Researcher: The target is beta-hydroxyacyl-ACP dehydratase from a Planctomycetaceae bacterium.

Target sequence: MRWYWIDRYTEFVRGTRATAVKCVSLAEEHLHDHFMHYPIMPHSLVVEGVAQTGGLLINEYSECREKVVLAKLTKAVFYCEPRPGDVLTYRVQVQYLNASGASITATSHIGEKLHAEFDMMFAYLRDNEFGDKELFTMEDYKHLFFNFHVYDIGTEADGVTPISIPDCFKDPQAS

Starting minibinder: MPRYRQISANYAQDDDGEYYLVVGMRNEDDPGEIYFDADRVPPEEVPKDAPVHKSSLTIRAMRR

Co-folded model of the target and the binder:
Amino acid sequence: MRWYWIDRYTEFVRGTRATAVKCVSLAEEHLHDHFMHYPIMPHSLVVEGVAQTGGLLINEYSECREKVVLAKLTKAVFYCEPRPGDVLTYRVQVQYLNASGASITATSHIGEKLHAEFDMMFAYLRDNEFGDKELFTMEDYKHLFFNFHVYDIGTEADGVTPISIPDCFKDPQAS
Amino acid sequence: MPRYRQISANYAQDDDGEYYLVVGMRNEDDPGEIYFDADRVPPEEVPKDAPVHKSSLTIRAMRR
């Protein structure tokens, strides 16, 4: 099973907002495997993809120094079901960000059609030693952000200045 | 009386390797609203060929 529930960013405004896409493909494991002969995108995986869209935005803002998890899903409203061939567009907007975590609002669209709406609260996780081996390293985050095109298309918080690559992703941190 | 209807179920695993059954519950009084609930399950209750989703960001928000 893959951890990636988004395919790439198409907008990334540092610490402020982001847009990512998830292509729903009939070839995907979770549509074909064992469970039901009905190829739809599971609701919980939409939530995971939206959470990744917002969570990586928040991680990048702290230069991945803090582990981020979804602490509370306070709104989840779905209006339709994605089908193979659909492209889900996830838009997240930061409402509040502080030392304890962040609050975001988000939507999912299929073309012009509103698919879903969310309110999410993220927390910085300090008790992470037992999970670190299964979570991403700094090098893993670097590869994710580059593969998702963050530093190709992103901006600083002003929405216009091309995003700078953090020093932690330029310099090796290995001993 | 508000009523929730189960509309989906899937198995998931957190970062600690614990297994959960994640159910989606539709609010019958607001049919767009879905509530998610993750209940821990013993590994032996997970069918050997069932899909298990790795859910490292959201499972904490869904656990009871």

All structures and effects on binding are computed predictions, not measurements.

How does the first round, Thr58Glu with Ala61Leu in the binder's helix, turn out?

Modeller: It ranks worse than the start. Thr58 originally hydrogen-bonds to target Glu48, and Ala61 rests against target Leu70 and Lys72. The variant has no reliable pose, so charge repulsion and crowding are only possible explanations.

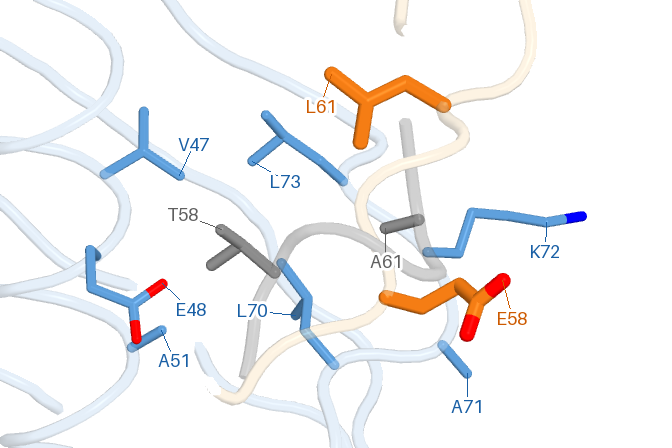
Thr58Glu and Ala61Leu overlaid on the earlier pose near target Glu48, Leu70 and Lys72, with old side chains gray, new ones orange and target residues blue. In every panel, a dashed line is a polar contact in that particular model; the text follows the consensus of the predictions, so the two can differ.

Researcher: What about the loop replacements Glu33Arg and Val52Ile?

Modeller: The ranking hardly moves, so the start remains the running best. Arg33 leans on target Val77, which glutamate only grazed, while neither side chain at binder position 52 makes lasting contact.

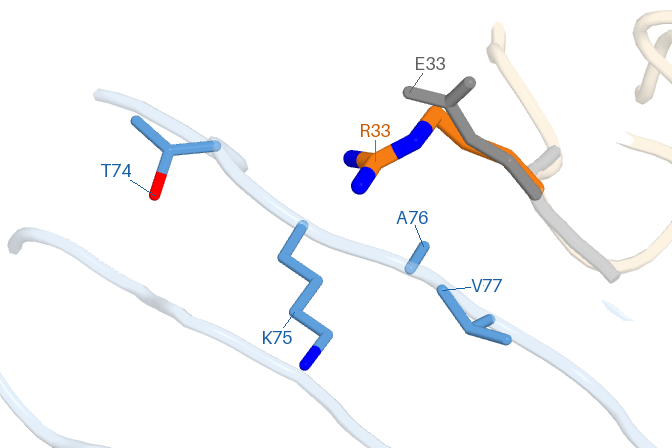
Glu33Arg beside target Ala76 and Val77.

Researcher: And Phe36Leu in the third strand, with His53Glu in a loop?

Modeller: That pair ranks worse. Phe36 sits among target His43, Ser44, Val47, Leu73 and Phe78, and His53 against target Leu45. Leucine may underfill the ring's space, but the variant cannot be placed with confidence.

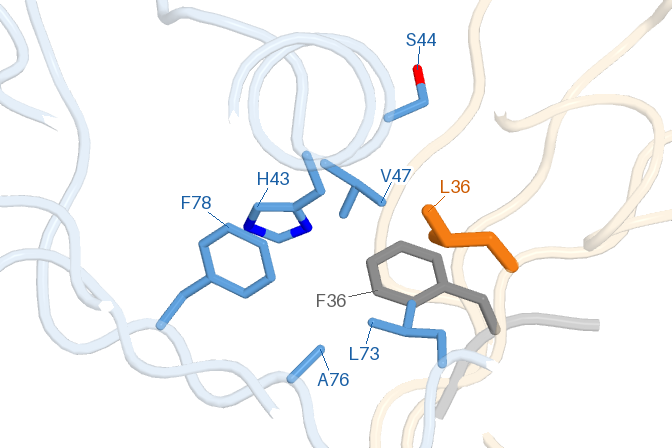
Phe36Leu among target His43, Val47, Leu73 and Phe78.

Researcher: What do Asp15Glu in a loop and Ile34Pro in the third strand do?

Modeller: They rank worse. Asp15 has no stable partner, but Ile34 touches target His43 and Phe78 and shares a backbone hydrogen bond with target Ala76. Proline lacks an amide hydrogen and could disrupt that pairing, though the new contacts are uncertain.

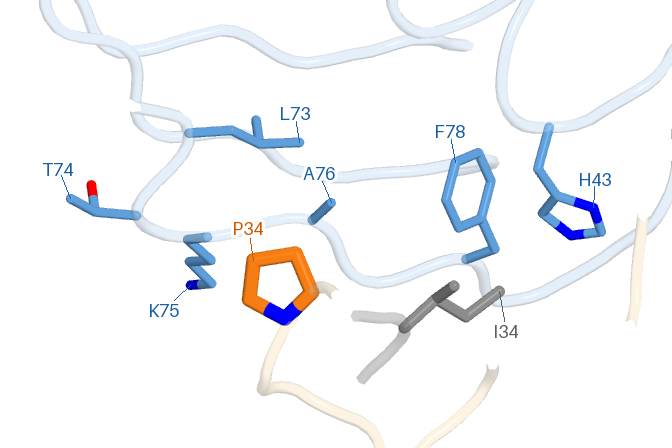
Ile34Pro near target His43, Ala76 and Phe78.

Researcher: How about His53Trp with Ala61Phe?

Modeller: This also ranks worse, with no dependable pose. The larger rings may not fit where histidine meets target Leu45 and alanine meets target Leu70 and Lys72.

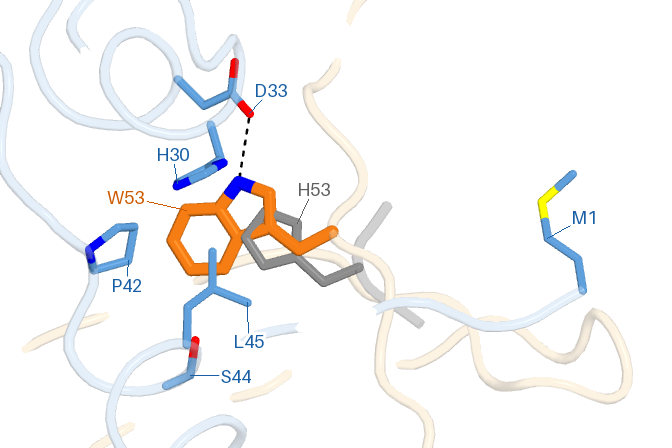
His53Trp near target His30, Pro42 and Leu45.

Researcher: And His53Tyr with Ser56Asp in the same loop?

Modeller: They rank about level and are not kept. Tyr53 retains target Leu45 and adds Trp5, while Asp56, like serine, only skims the target. The extra contact brings no evident benefit.

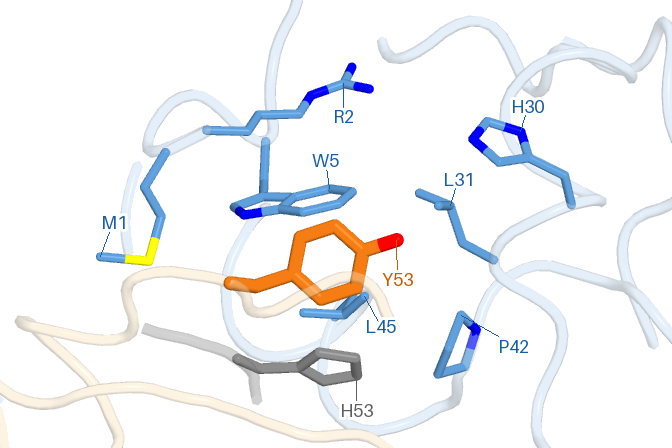
His53Tyr beside target Trp5 and Leu45.

Researcher: What happens with the loop replacements Asp15Glu and Pro51Val?

Modeller: The design ranks far better and becomes the running best. Glu15, one carbon longer than the unengaged aspartate, reaches target Met1, Arg2 and Trp3 and hydrogen-bonds to Arg2's backbone. Val51 trades proline's contact with target His34 for Glu29 and His30. Binder His53 also gains a hydrogen bond to target Asp33, although binder Leu57 loses its backbone bond to target Leu70. Either replacement, or both, could be responsible.

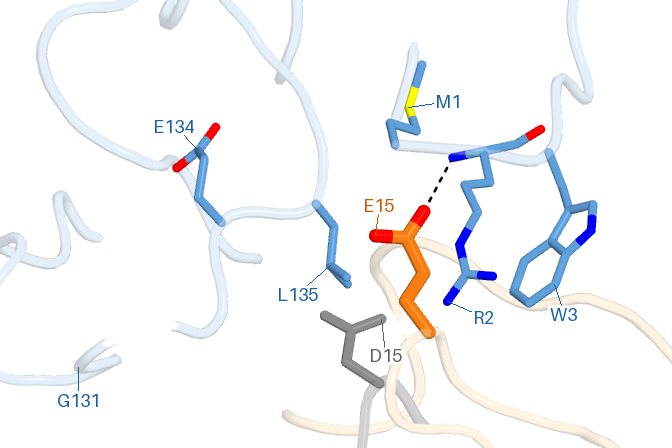
Asp15Glu beside target Met1, Arg2 and Trp3.

Researcher: From there, what about Ser8Glu in the first strand, with the reversal Val51Pro?

Modeller: The rank is essentially unchanged, so neither stays. Where serine just brushed target His34, Glu8 lies against target Pro42 and His43 and hydrogen-bonds to His43 and Ser44. Pro51 touches target Glu29 and Asp33 but not His30, and binder Glu15 loses its bond to target Arg2's backbone. Gains and losses may cancel.

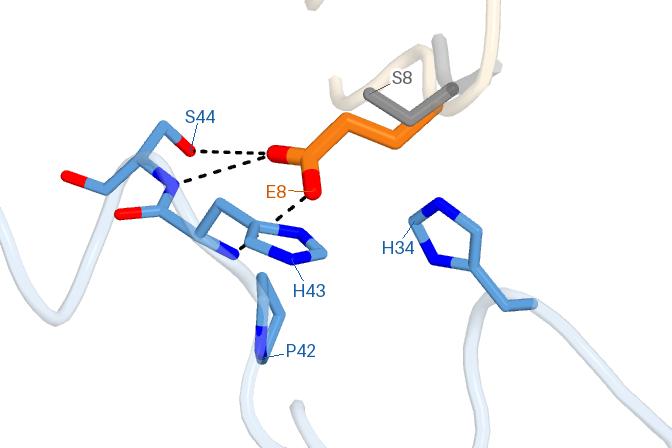
Ser8Glu near target Pro42, His43 and Ser44.

Researcher: How do Asp14Asn, in the first strand, and Val51Trp fare?

Modeller: They rank far worse. Asp14 scarcely meets target Trp3, whereas Val51 fits against target Glu29 and His30. Tryptophan may be too bulky there, but no trustworthy pose shows it.

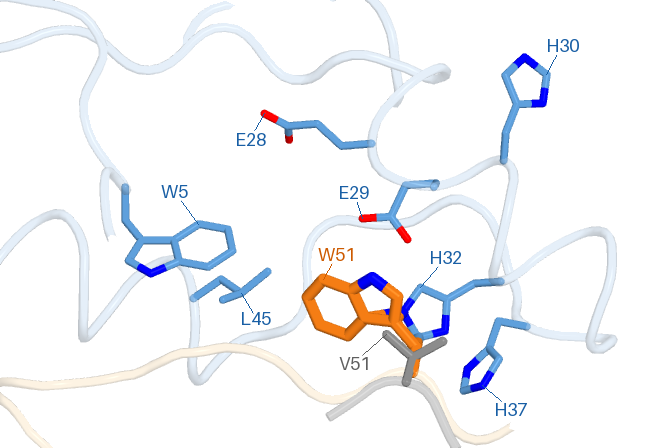
Val51Trp near target Glu29 and His30.

Researcher: And the loop replacements Glu33Asp and Ser55Pro?

Modeller: This round ranks far worse too. Binder residue 33 stays peripheral, while Pro55 touches target Glu48 without serine's hydrogen bond. Proline may constrain the loop unfavorably, and a new salt bridge from binder Arg26 to target Glu81 does not rescue the design.

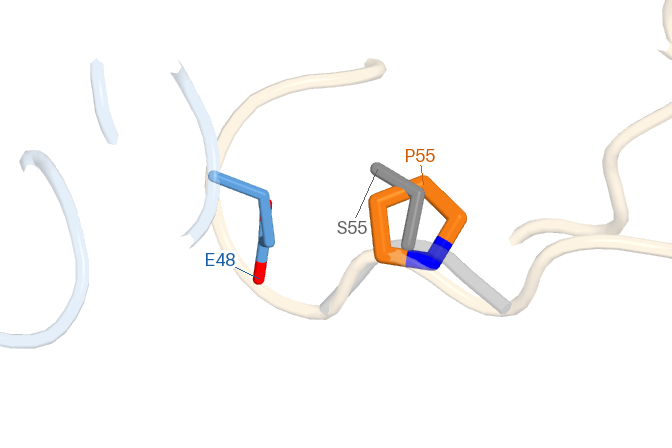
Ser55Pro beside target Glu48.

Researcher: What comes of pairing Ser8Glu with Glu33Asp?

Modeller: Together they rank better, and both carry forward. Glu8 again replaces a glancing contact with hydrogen bonds to the backbone and side chains of target His43 and Ser44, whose donors suit a carboxylate. Binder Ile7 also settles against that histidine. Asp33 still only grazes target Ala76 and Val77, so Glu8 is the likelier contributor, though it is not tested alone.

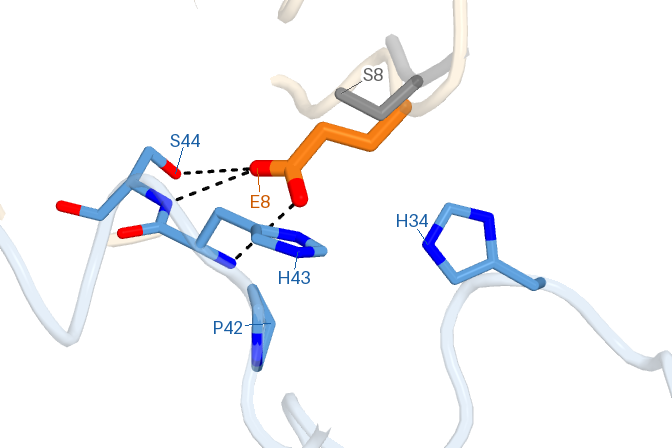
Ser8Glu with target His34, Pro42, His43 and Ser44.

Researcher: What about Glu8Thr, with Arg26Thr in the second strand?

Modeller: The result ranks far worse. Thr8 still touches target His43 but loses glutamate's hydrogen bonds, probably because it is short and uncharged. Binder residue 26 has no persistent target contact before or after.

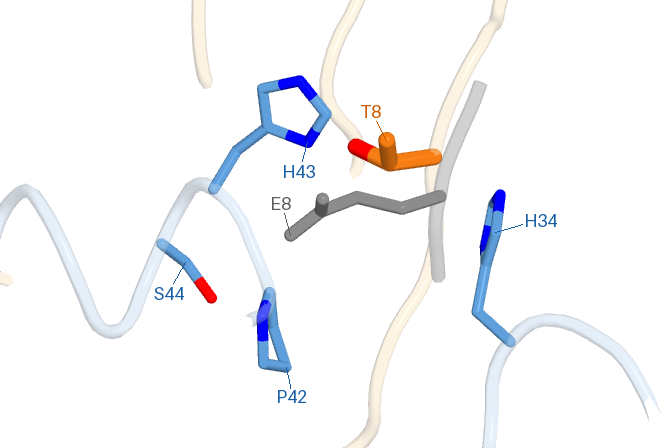
Glu8Thr near target His43 and Ser44.

Researcher: And Ala9Glu in the first strand, with Asp16Gln in a loop?

Modeller: That variant ranks far worse. Glu9 gives up alanine's faint contact with target His34, and Gln16 gains a faint one with target Phe130, which explains little. The cost may be indirect: binder Glu15 loses its hold on target Met1 and Arg2 and engages Lys67 and Leu135 instead.

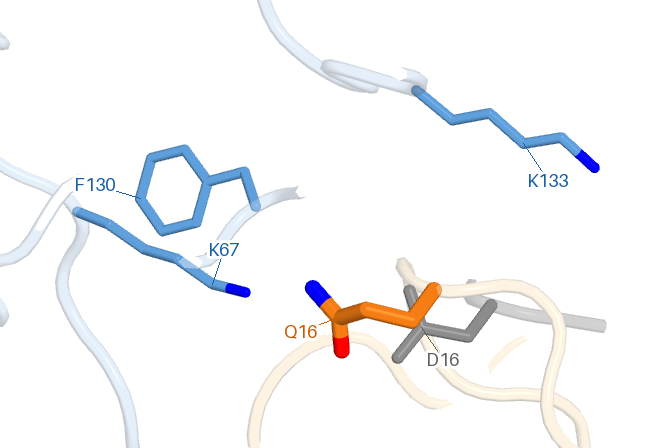
Asp16Gln near target Lys67, Phe130 and Lys133.

Researcher: How does Glu8Tyr do with Met62Ser in the helix?

Modeller: It ranks far worse, and its placement is unresolved. Tyrosine probably cannot reproduce glutamate's bonds to target His43 and Ser44, and serine may be too small and polar to replace methionine against target Val47.

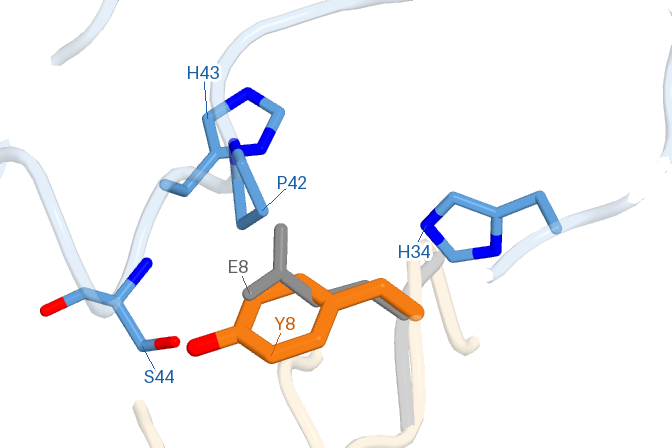
Glu8Tyr overlaid on the earlier pose near target His43 and Ser44.

Researcher: What about Ser55Leu and Leu57Phe, in the loop before the helix?

Modeller: These rank better and join the running best. Phe57 keeps leucine's contacts with target Met1, Ala51 and Gln52 and its backbone bond to Glu48, then extends to target Gly55, Val68, Leu70 and Phe122. The ring plausibly fills this largely hydrophobic pocket more completely. Leu55 rests on target Glu48, which serine by now only brushed, so it may contribute too.

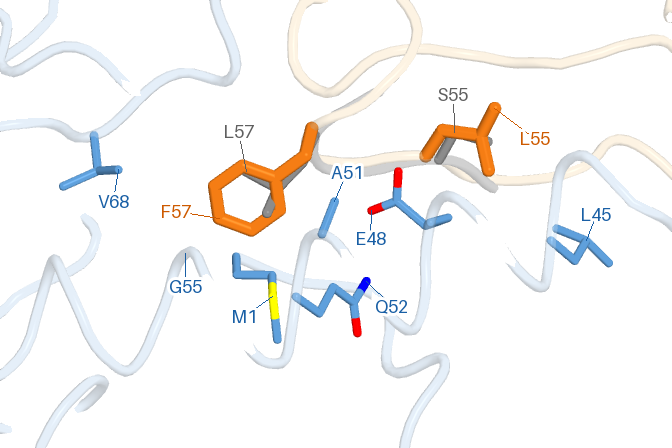
Leu57Phe and Ser55Leu among target Met1, Glu48, Ala51, Gln52 and Val68.

Researcher: And Asp33Val with Phe36Arg?

Modeller: The pair ranks far worse. Asp33 is marginal to the interface, but Phe36 nestles against target Val47, Leu73 and Phe78. Burying a charge there is probably costly, although the variant yields no convincing pose.

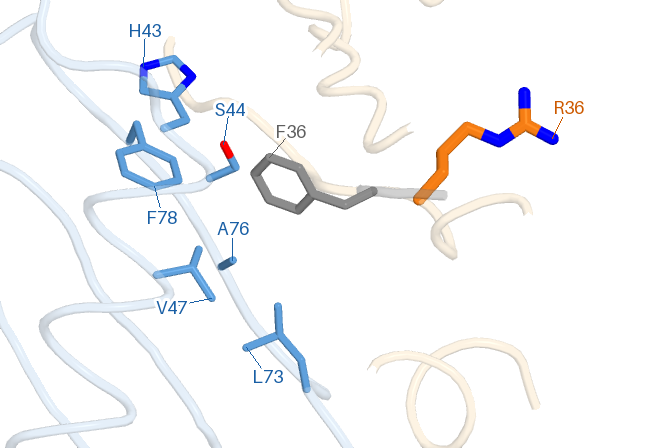
Phe36Arg among target Val47, Leu73 and Phe78.

Researcher: Which design is best overall?

Modeller: The one carrying Ser8Glu, Asp15Glu, Glu33Asp, Pro51Val, Ser55Leu and Leu57Phe. It ranks far better than the start, and its interface is confidently predicted.

Final sequence: MPRYRQIEANYAQDEDGEYYLVVGMRNEDDPGDIYFDADRVPPEEVPKDAVVHKLSFTIRAMRR

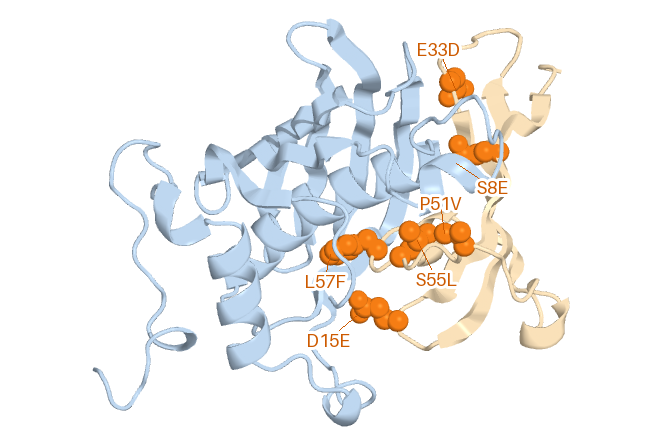
The final complex, with the target pale blue, the binder pale orange and side chains that differ from the start as orange spheres.

Researcher: What does this target want from a binder?

Modeller: The predictions favor glutamate at binder position 8, bonding to target His43 and Ser44, and at 15, reaching the target's first residues. They favor phenylalanine at binder positions 36 and 57 for the hydrophobic patches around target Leu73 and Leu70, supported by the binder's medium-sized nonpolar Ile34, Val51, Leu55 and Met62. Binder His53 and Thr58 supply hydrogen bonds to target Asp33 and Glu48, respectively.

Because the replacements come in pairs, advice on single binder positions is inferred. The predictions argue against proline at 34 or 55, tryptophan at 51, bulk at 61, an acid at 58, leucine or arginine at 36, and changes that remove Glu8's hydrogen bonds or pull Glu15 away from target Arg2.